Designing a small helical binder for a Sphingobacterium protein

How can a small helical protein hold on to a surface built mostly of strands, where greasy side chains lie among charged and polar ones? It has to cover the greasy patches while leaving partners, or water, for the polar groups. The target posing this problem is a putative glycolipid-binding domain-containing protein from Sphingobacterium, possibly just one domain of it.

Target sequence: MKSVMWKGLYYDSLEYLNSEIRNEARFVEANTIGFCNGQFWYLNYEVVMGIDWVVKSFHIVIELNGERSMITGQNINGVWSINDQEASGFKGFKFIDISLTPFTNTLVINNLFLAGRMEQEVEVIYIDILEREVSAAKQRYIQQSSDRFLFQHLENNFEALILVDEDGFVLDYPGYFKRVGV

The starting binder has 67 residues and three helices: NEIDISDEEFPAMLPYLKRILEGVKQQDPPDDELVELLEKLVSSKKKSEFIENFPQVISAIQEMLKQ

Co-folded model of the target and the binder:
Amino acid sequence: MKSVMWKGLYYDSLEYLNSEIRNEARFVEANTIGFCNGQFWYLNYEVVMGIDWVVKSFHIVIELNGERSMITGQNINGVWSINDQEASGFKGFKFIDISLTPFTNTLVINNLFLAGRMEQEVEVIYIDILEREVSAAKQRYIQQSSDRFLFQHLENNFEALILVDEDGFVLDYPGYFKRVGV
Amino acid sequence: NEIDISDEEFPAMLPYLKRILEGVKQQDPPDDELVELLEKLVSSKKKSEFIENFPQVISAIQEMLKQ
């Protein structure tokens, strides 16, 4: 069992995450509270992954300014459903990216590391919590050192040098998130 | 469910948590239970009090979202 806390630097937010390995699967549950620009959110997410960090399912509950919504996903042999509807545009996708948390960076980082690769381009299922939208995003990760990974959003000019702990969980996402208690 | 927060990080978190508390108080209506739990958390004098009070805030968020 691993527990992680992050504070948001761009938005005022607080996140608490629990991670465990059970029966050759990885389970994560997290709760967040945050606000920016008059928008106040509570977020719970659960993600189930294989040992290789490939996502099997996720369940996200958002309360944004008092209005509740839910986004769920399931990956069965490379075929995705989102909110119980087949999403053929995501066929073969392995990873998700949940906005408002640095957790999902760990998925690609650890998968890249387990594969013995120094870099990896991926398409991910991007989940925009504030807009409650789901879309494909192209990303690249490049290992710079044992604990530093350059993250690039390939569809714009955004990049960040992400510092991680020995388990691949984010310690510092400059300007966006910082680990509390190491 | 334990957080390992350092003696230096603990007091630095308090102003940050106060900003979160003020955000919750500005909701219409504010969640009174969450306000009370956050007020207790920001009143922590030592990290041992923070560690004791923090799970109650997380549990309140989690229970709220399950209903």
């Amino acid at each position: 069992m691993k527990s992680v806390m992050w504070k948001g630097l761009y938005y005022d937010s607080l996140e608490y995450l629990n991670s465990e390995i059970r029966n050759e699967a990885r389970f994560v549950e997290a709760n967040t509270i945050g606000f920016c620009n008059g928008q106040f959110w509570y977020l719970n997410y659960e993600v189930v992954m294989g040992i290789d960090w490939v996502v099997k399912s996720f369940h996200i509950v958002i309360e944004l300014n008092g209005e509740r919504s839910m986004i769920t996903g399931q990956n069965i042999n490379g075929v995705w459903s989102i909110n119980d509807q087949e999403a053929s545009g995501f066929k073969g996708f392995k990873f998700i990216d949940i906005s408002l948390t640095p957790f999902t960076n760990t998925l690609v980082i650890n998968n890249l590391f387990l594969a013995g690769r120094m870099e990896q381009e991926v398409e991910v299922i991007y989940i925009d919590i504030l807009e409650r939208e789901v879309s494909a995003a192209k990303q690249r990760y490049i290992q710079q050192s044992s604990d530093r990974f350059l993250f690039q959003h390939l569809e714009n000019n955004f990049e960040a040098l992400i510092l991680v702990d020995e388990d691949g969980f984010v310690l510092d996402y400059p300007g966006y998130f910082k680990r509390v208690g190491v | 469910n334990e957080i390992d927060i350092s003696d230096e990080e603990f007091p630095a978190m308090l102003p940050y948590l106060k900003r979160i508390l003020e955000g919750v108080k500005q909701q219409d209506p504010p969640d009174d239970e969450l306000v009370e739990l956050l007020e207790k958390l920001v009143s922590s004098k030592k990290k041992s009090e923070f560690i004791e009070n923090f799970p109650q805030v997380i549990s309140a968020i989690q229970e709220m979202l399950k209903q």

All structures and outcomes here come from computation, not from experiment. Each mutant carries one swap and is compared with the template, meaning the best design up to that point.

1. Were the binder to carry I58M, how would it fare against the template? Likely far worse. In helix 3, I58 rests against target Y16 and N31, and methionine meets the same residues. The contacts don't explain the drop, though trading a branched side chain for a flexible one without finding new partners may be costly.

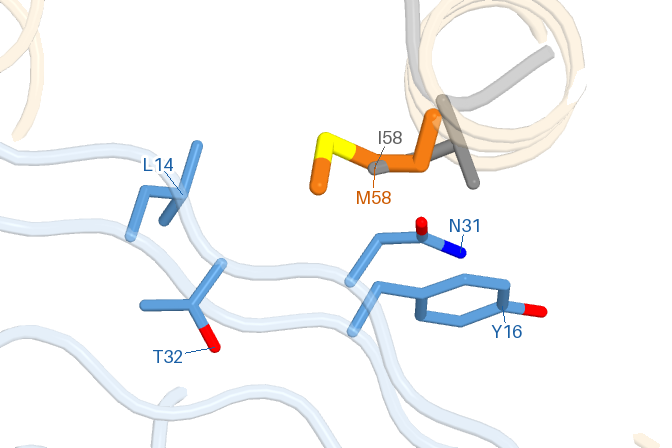
I58M beside target L14, Y16, N31 and T32, with the old side chain gray, the new one orange and the target's residues blue. The close-ups each come from a single predicted structure, whose polar contacts are dashed; some don't hold up in repeat predictions, and the text doesn't count them.

2. Is predicted binding gained or reduced with E9A? Greatly reduced. From helix 1, E9 hydrogen-bonds to the backbone of G181, near the target's C-terminus. Alanine's side chain cannot make that bond, and the mutant has no dependable modelled position on the target.

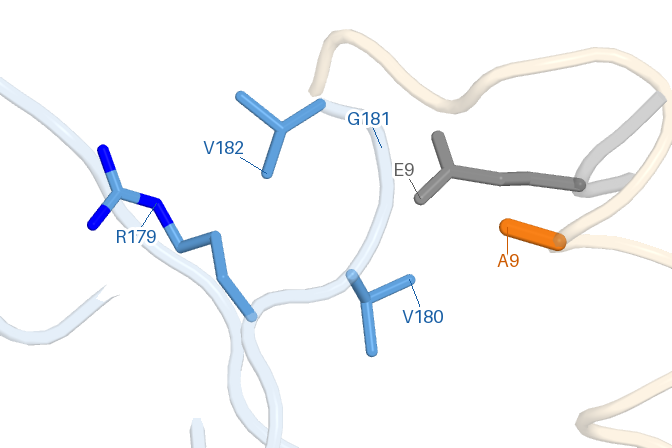
E9A with target R179, V180, G181 and V182.

3. Is E9I an upgrade? No, a steep predicted downgrade. Isoleucine offers more bulk than alanine but still nothing to bond with target G181, and the binder's placement is again uncertain. This suggests that greasy bulk cannot stand in for the carboxylate.

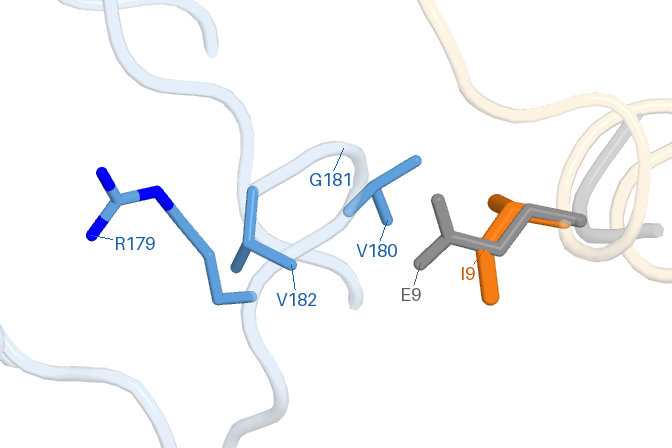
E9I, laid onto the template's pose, with target R179, V180, G181 and V182.

4. How would a binder with L17A compare with the template? Likely worse. L17, in helix 1, only grazes target L14, and alanine makes no lasting contact. Binder F50 also loses touch with target M5, so the leucine may help hold other side chains in place.

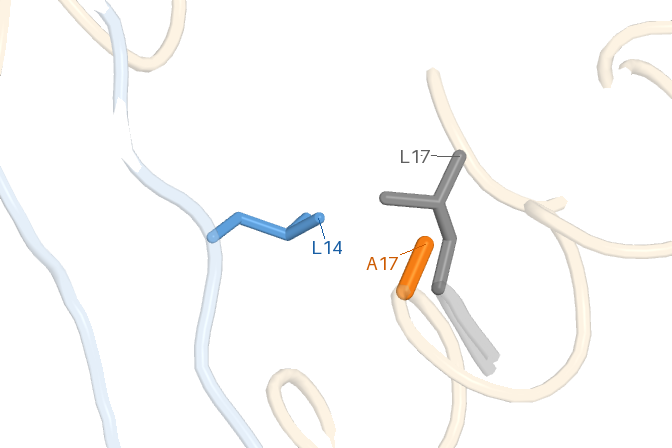
L17A with target L14.

5. Does E9D raise or lower predicted binding? It lowers it. Aspartate keeps the hydrogen bond to target G181 and also touches V180. The setback is milder than with alanine or isoleucine, which fits a need for the carboxylate. Contacts alone don't account for the remaining loss, but the shorter arm may make the bond awkward.

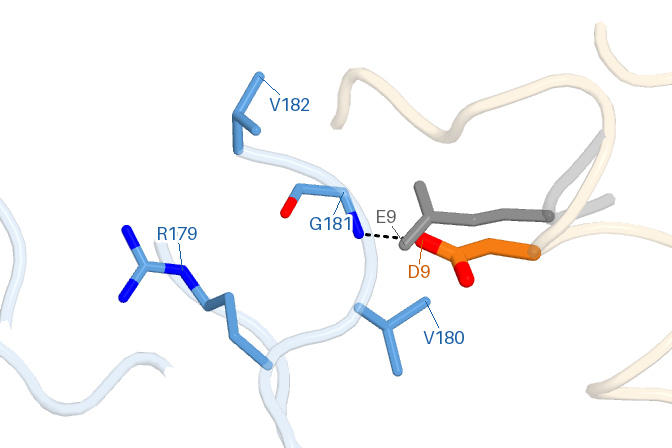
E9D with target R179, V180, G181 and V182.

6. Does R19K count as an upgrade? No, it is a predicted downgrade. R19, in helix 1, forms a salt bridge with target D12, and so does lysine. Elsewhere, binder Q27 gains a hydrogen bond to target Y42 while binder F50 leaves target M5. Charge alone seems insufficient, perhaps because arginine's broad, flat tip pairs better with a carboxylate.

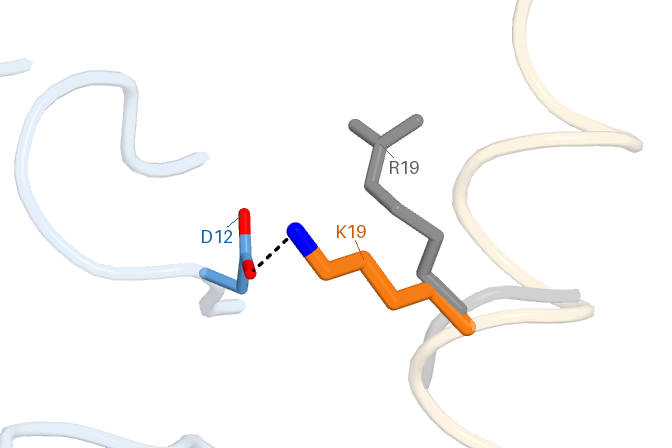
R19K with target D12.

7. If the binder carried I61R, how would it do? Likely far worse than the template. I61 extends from helix 3 onto target I33 and Y42, a hydrophobic patch. With arginine, no trustworthy complex emerges, probably because burying a long, charged side chain there is expensive.

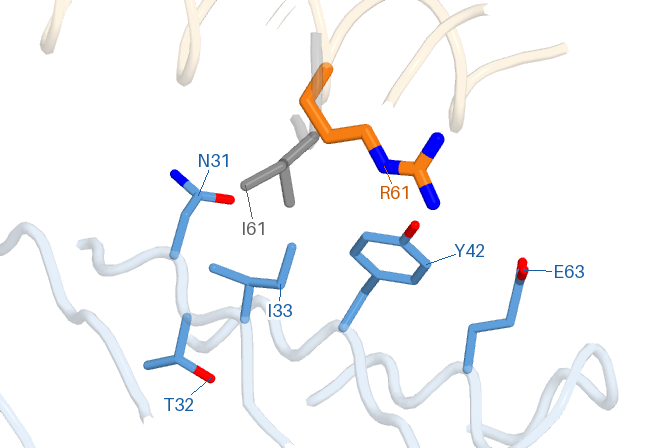
I61R, laid onto the template's pose, with target N31, T32, I33, Y42 and E63.

8. Is binding expected to grow or shrink with F50L? To shrink sharply. The ring of F50, in helix 3, lies against target M5. Leucine is also hydrophobic but is smaller and not flat, and the model cannot place this mutant with any assurance.

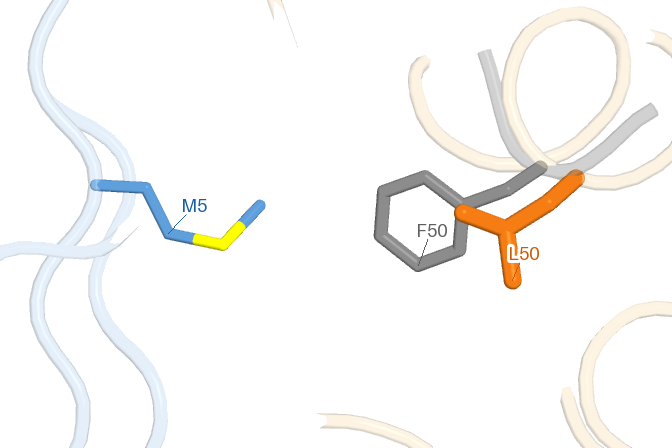
F50L, laid onto the template's pose, with target M5.

9. Is F50Y an upgrade? No, another large predicted downgrade. Tyrosine keeps the ring that meets target M5 and adds only a hydroxyl, yet the docking again becomes unreliable. Together with leucine, this suggests a snug, nonpolar space, perhaps shaped partly by the binder's own core.

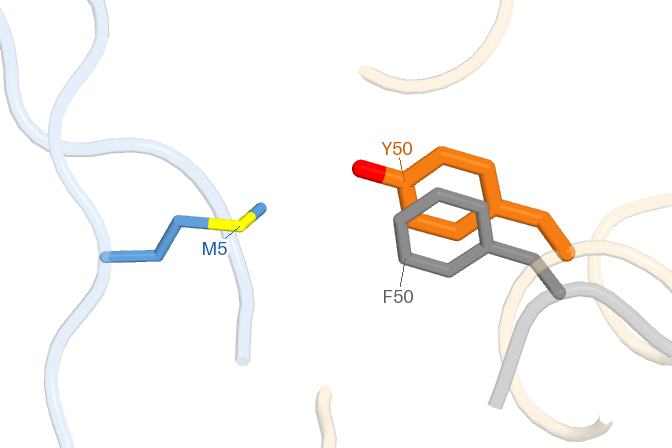
F50Y with target M5.

10. Were the binder to carry L17R, where would it stand? Likely far below the template. The light touch of L17 on target L14 gives way to a complex too uncertain to read. Since alanine also loses ground, the position probably needs hydrophobic bulk, with a charge harder to tolerate than a gap.

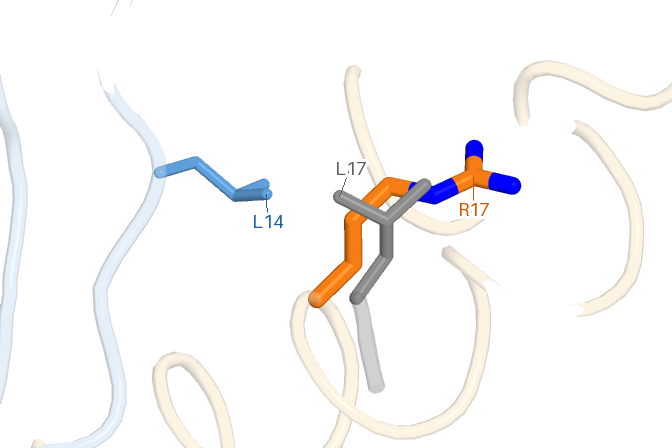
L17R with target L14.

11. Is predicted binding gained or reduced with P55I? Gained, and this mutant becomes the template. P55, in helix 3, has no lasting contact with the target, whereas isoleucine settles against target Y16. Binder N1 also gains a hydrogen bond to the backbone of target M1, binder I3 reaches target G181, and binder Y16 meets target L14. Covering the target's ring plausibly helps, as may removing a proline from a helix.

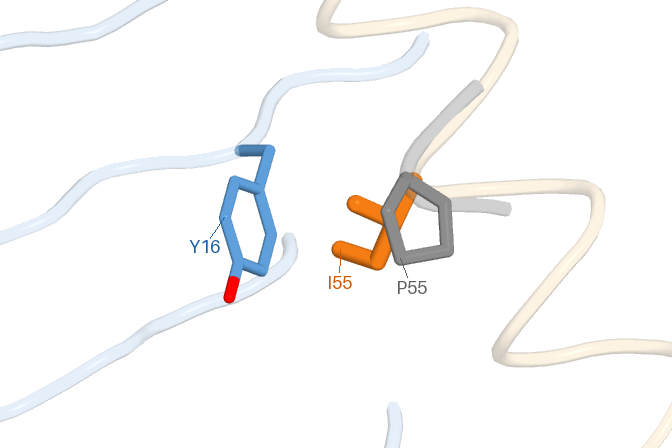
P55I with target Y16.

12. Is I58V an upgrade? No, a large predicted downgrade. Valine, one carbon smaller, still meets target Y16 and N31. However, binder I3 loses target G181, binder D4 loses its backbone hydrogen bond with target V182, and binder Y16 loses target L14. The fit at position 58 may affect how the whole binder sits.

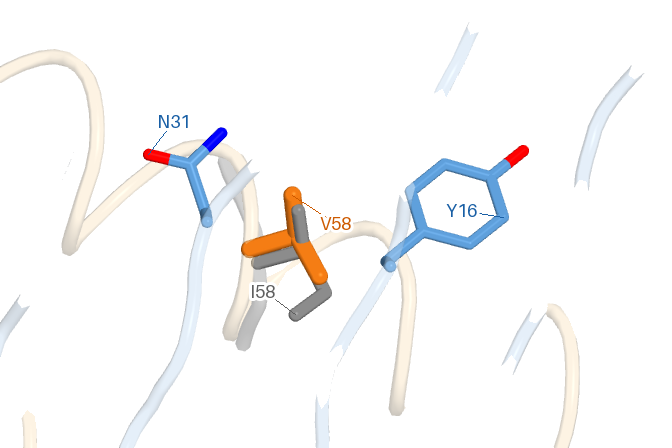
I58V with target Y16 and N31.

13. How would the binder fare with I3F? Likely better, so the swap joins P55I in the template. In the binder's N-terminal loop, I3 touches target S3, V4, M5, Y16 and G181. Phenylalanine gives up S3 and V4, keeps the others and adds V180. Binder I20 gains target S13, while binder Y16 loses target D12 and binder K66 loses its salt bridge to target E46. A broad ring seems to suit this largely nonpolar corner well enough to outweigh the losses.

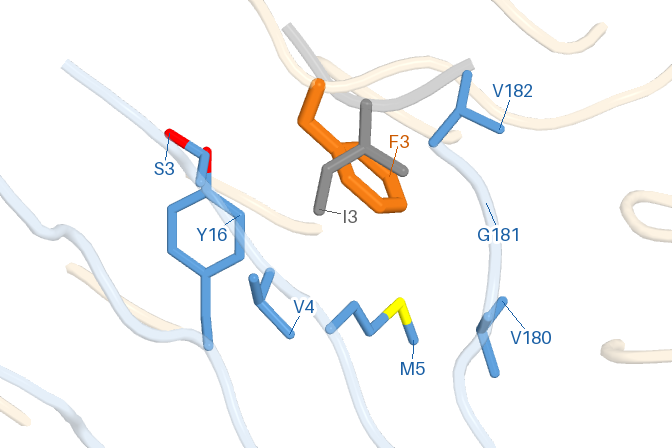
I3F with target S3, V4, M5, Y16, V180, G181 and V182.

14. On this template, does I58M raise or lower predicted binding? It raises it, and the swap is carried forward. Methionine keeps isoleucine's contacts with target Y16 and N31 and now reaches L14 and E15 too. Binder Q62 shifts its hydrogen bond from target E29 to N31, binder K66 regains target E46, and binder I5 meets target G181. Why the reversal from the first mutant? P55I and I3F are now present, and either or both may position methionine to use its length.

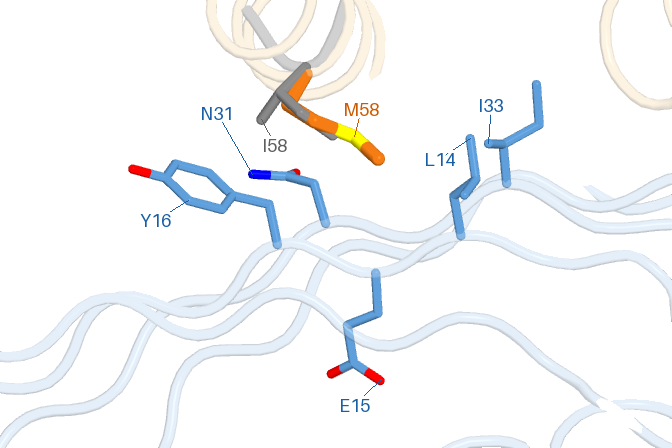
I58M with target L14, E15, Y16, N31 and I33.

15. Is E9D an upgrade in this new setting? No, it is again a predicted downgrade. E9 leans on target V180 and hydrogen-bonds to G181, but aspartate now only brushes G181. Binder F3 loses target G181, binder I20 loses target L14, and binder Q67 loses its backbone hydrogen bond to target R68. Glutamate's extra reach appears useful on both templates.

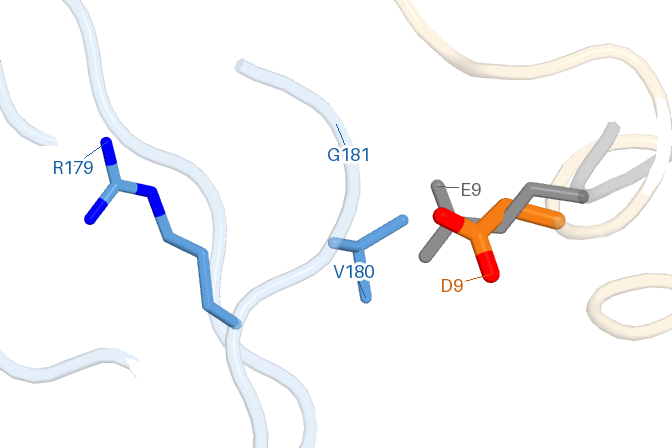
E9D with target R179, V180 and G181.

16. Were the binder to carry Q62L, how would it compare with the template? Likely far worse. Q62, in helix 3, lies against target N31 and hydrogen-bonds to it. Leucine cannot form that bond and only skims target E29, N31 and N44. These polar neighbours presumably need a polar partner.

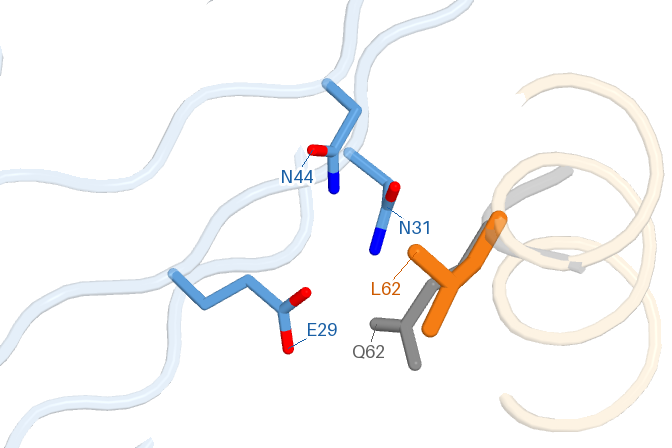
Q62L with target E29, N31 and N44.

17. Is predicted binding gained or reduced with R19W? Reduced. Tryptophan hydrogen-bonds to target D12 and rests against D12 and F35, but the salt bridge is gone, and binder I20 loses target S13 and L14. Taken with the lysine mutant, this suggests that both the charge and the shape of arginine matter.

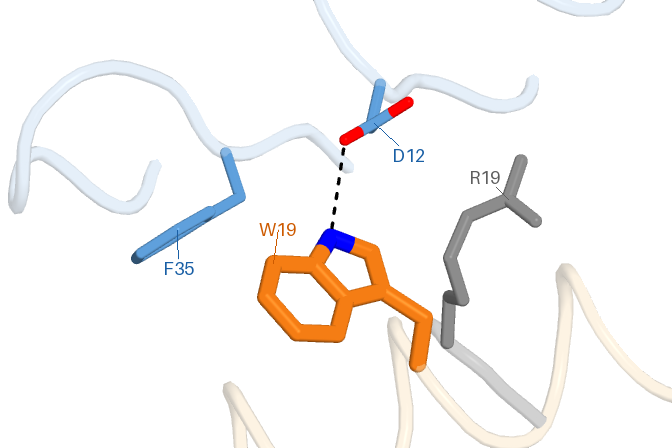
R19W with target D12 and F35.

The best design overall carries I3F, P55I and I58M. It is predicted to bind far better than the starting binder, and its interface is modelled with confidence.

Final sequence: NEFDISDEEFPAMLPYLKRILEGVKQQDPPDDELVELLEKLVSSKKKSEFIENFIQVMSAIQEMLKQ

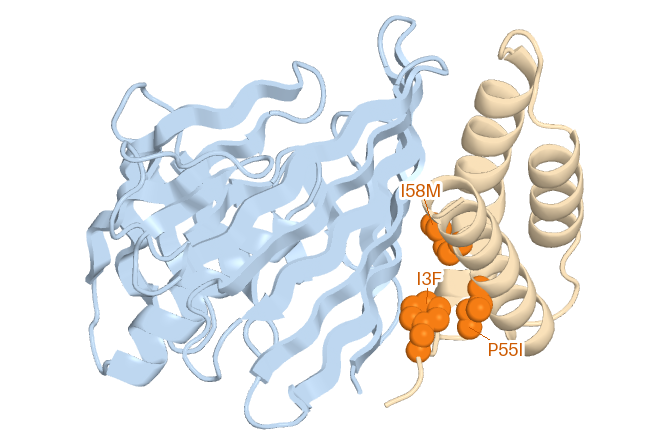
The whole final complex, with the target pale blue, the binder pale orange and the side chains that differ from the start as orange spheres.

So what does this target want? The predictions favor generous hydrophobic cover around target Y16: phenylalanine at binder position 3, isoleucine at 55 and, with those in place, methionine at 58. They also favor isoleucine at binder 61, over target I33 and Y42, along with leucine at 17 and phenylalanine at 50. F50 makes no steady target contact in the final model, so its role may be partly structural.

Around that cover, the predictions favor polar side chains of the right reach: binder E9 for the backbone of target G181, binder R19 for target D12, and binder Q62 for target N31. Binder Y16, I20, F54, M64 and L65 also carry the modelled interface, though no mutant tests them.

The predictions argue against arginine at binder 17 or 61, smaller side chains at 17, 50 or 58, a hydroxyl on the ring at 50, and nonpolar replacements at 9 or 62. Even swaps that keep the charge, such as E9D and R19K, are expected to weaken binding.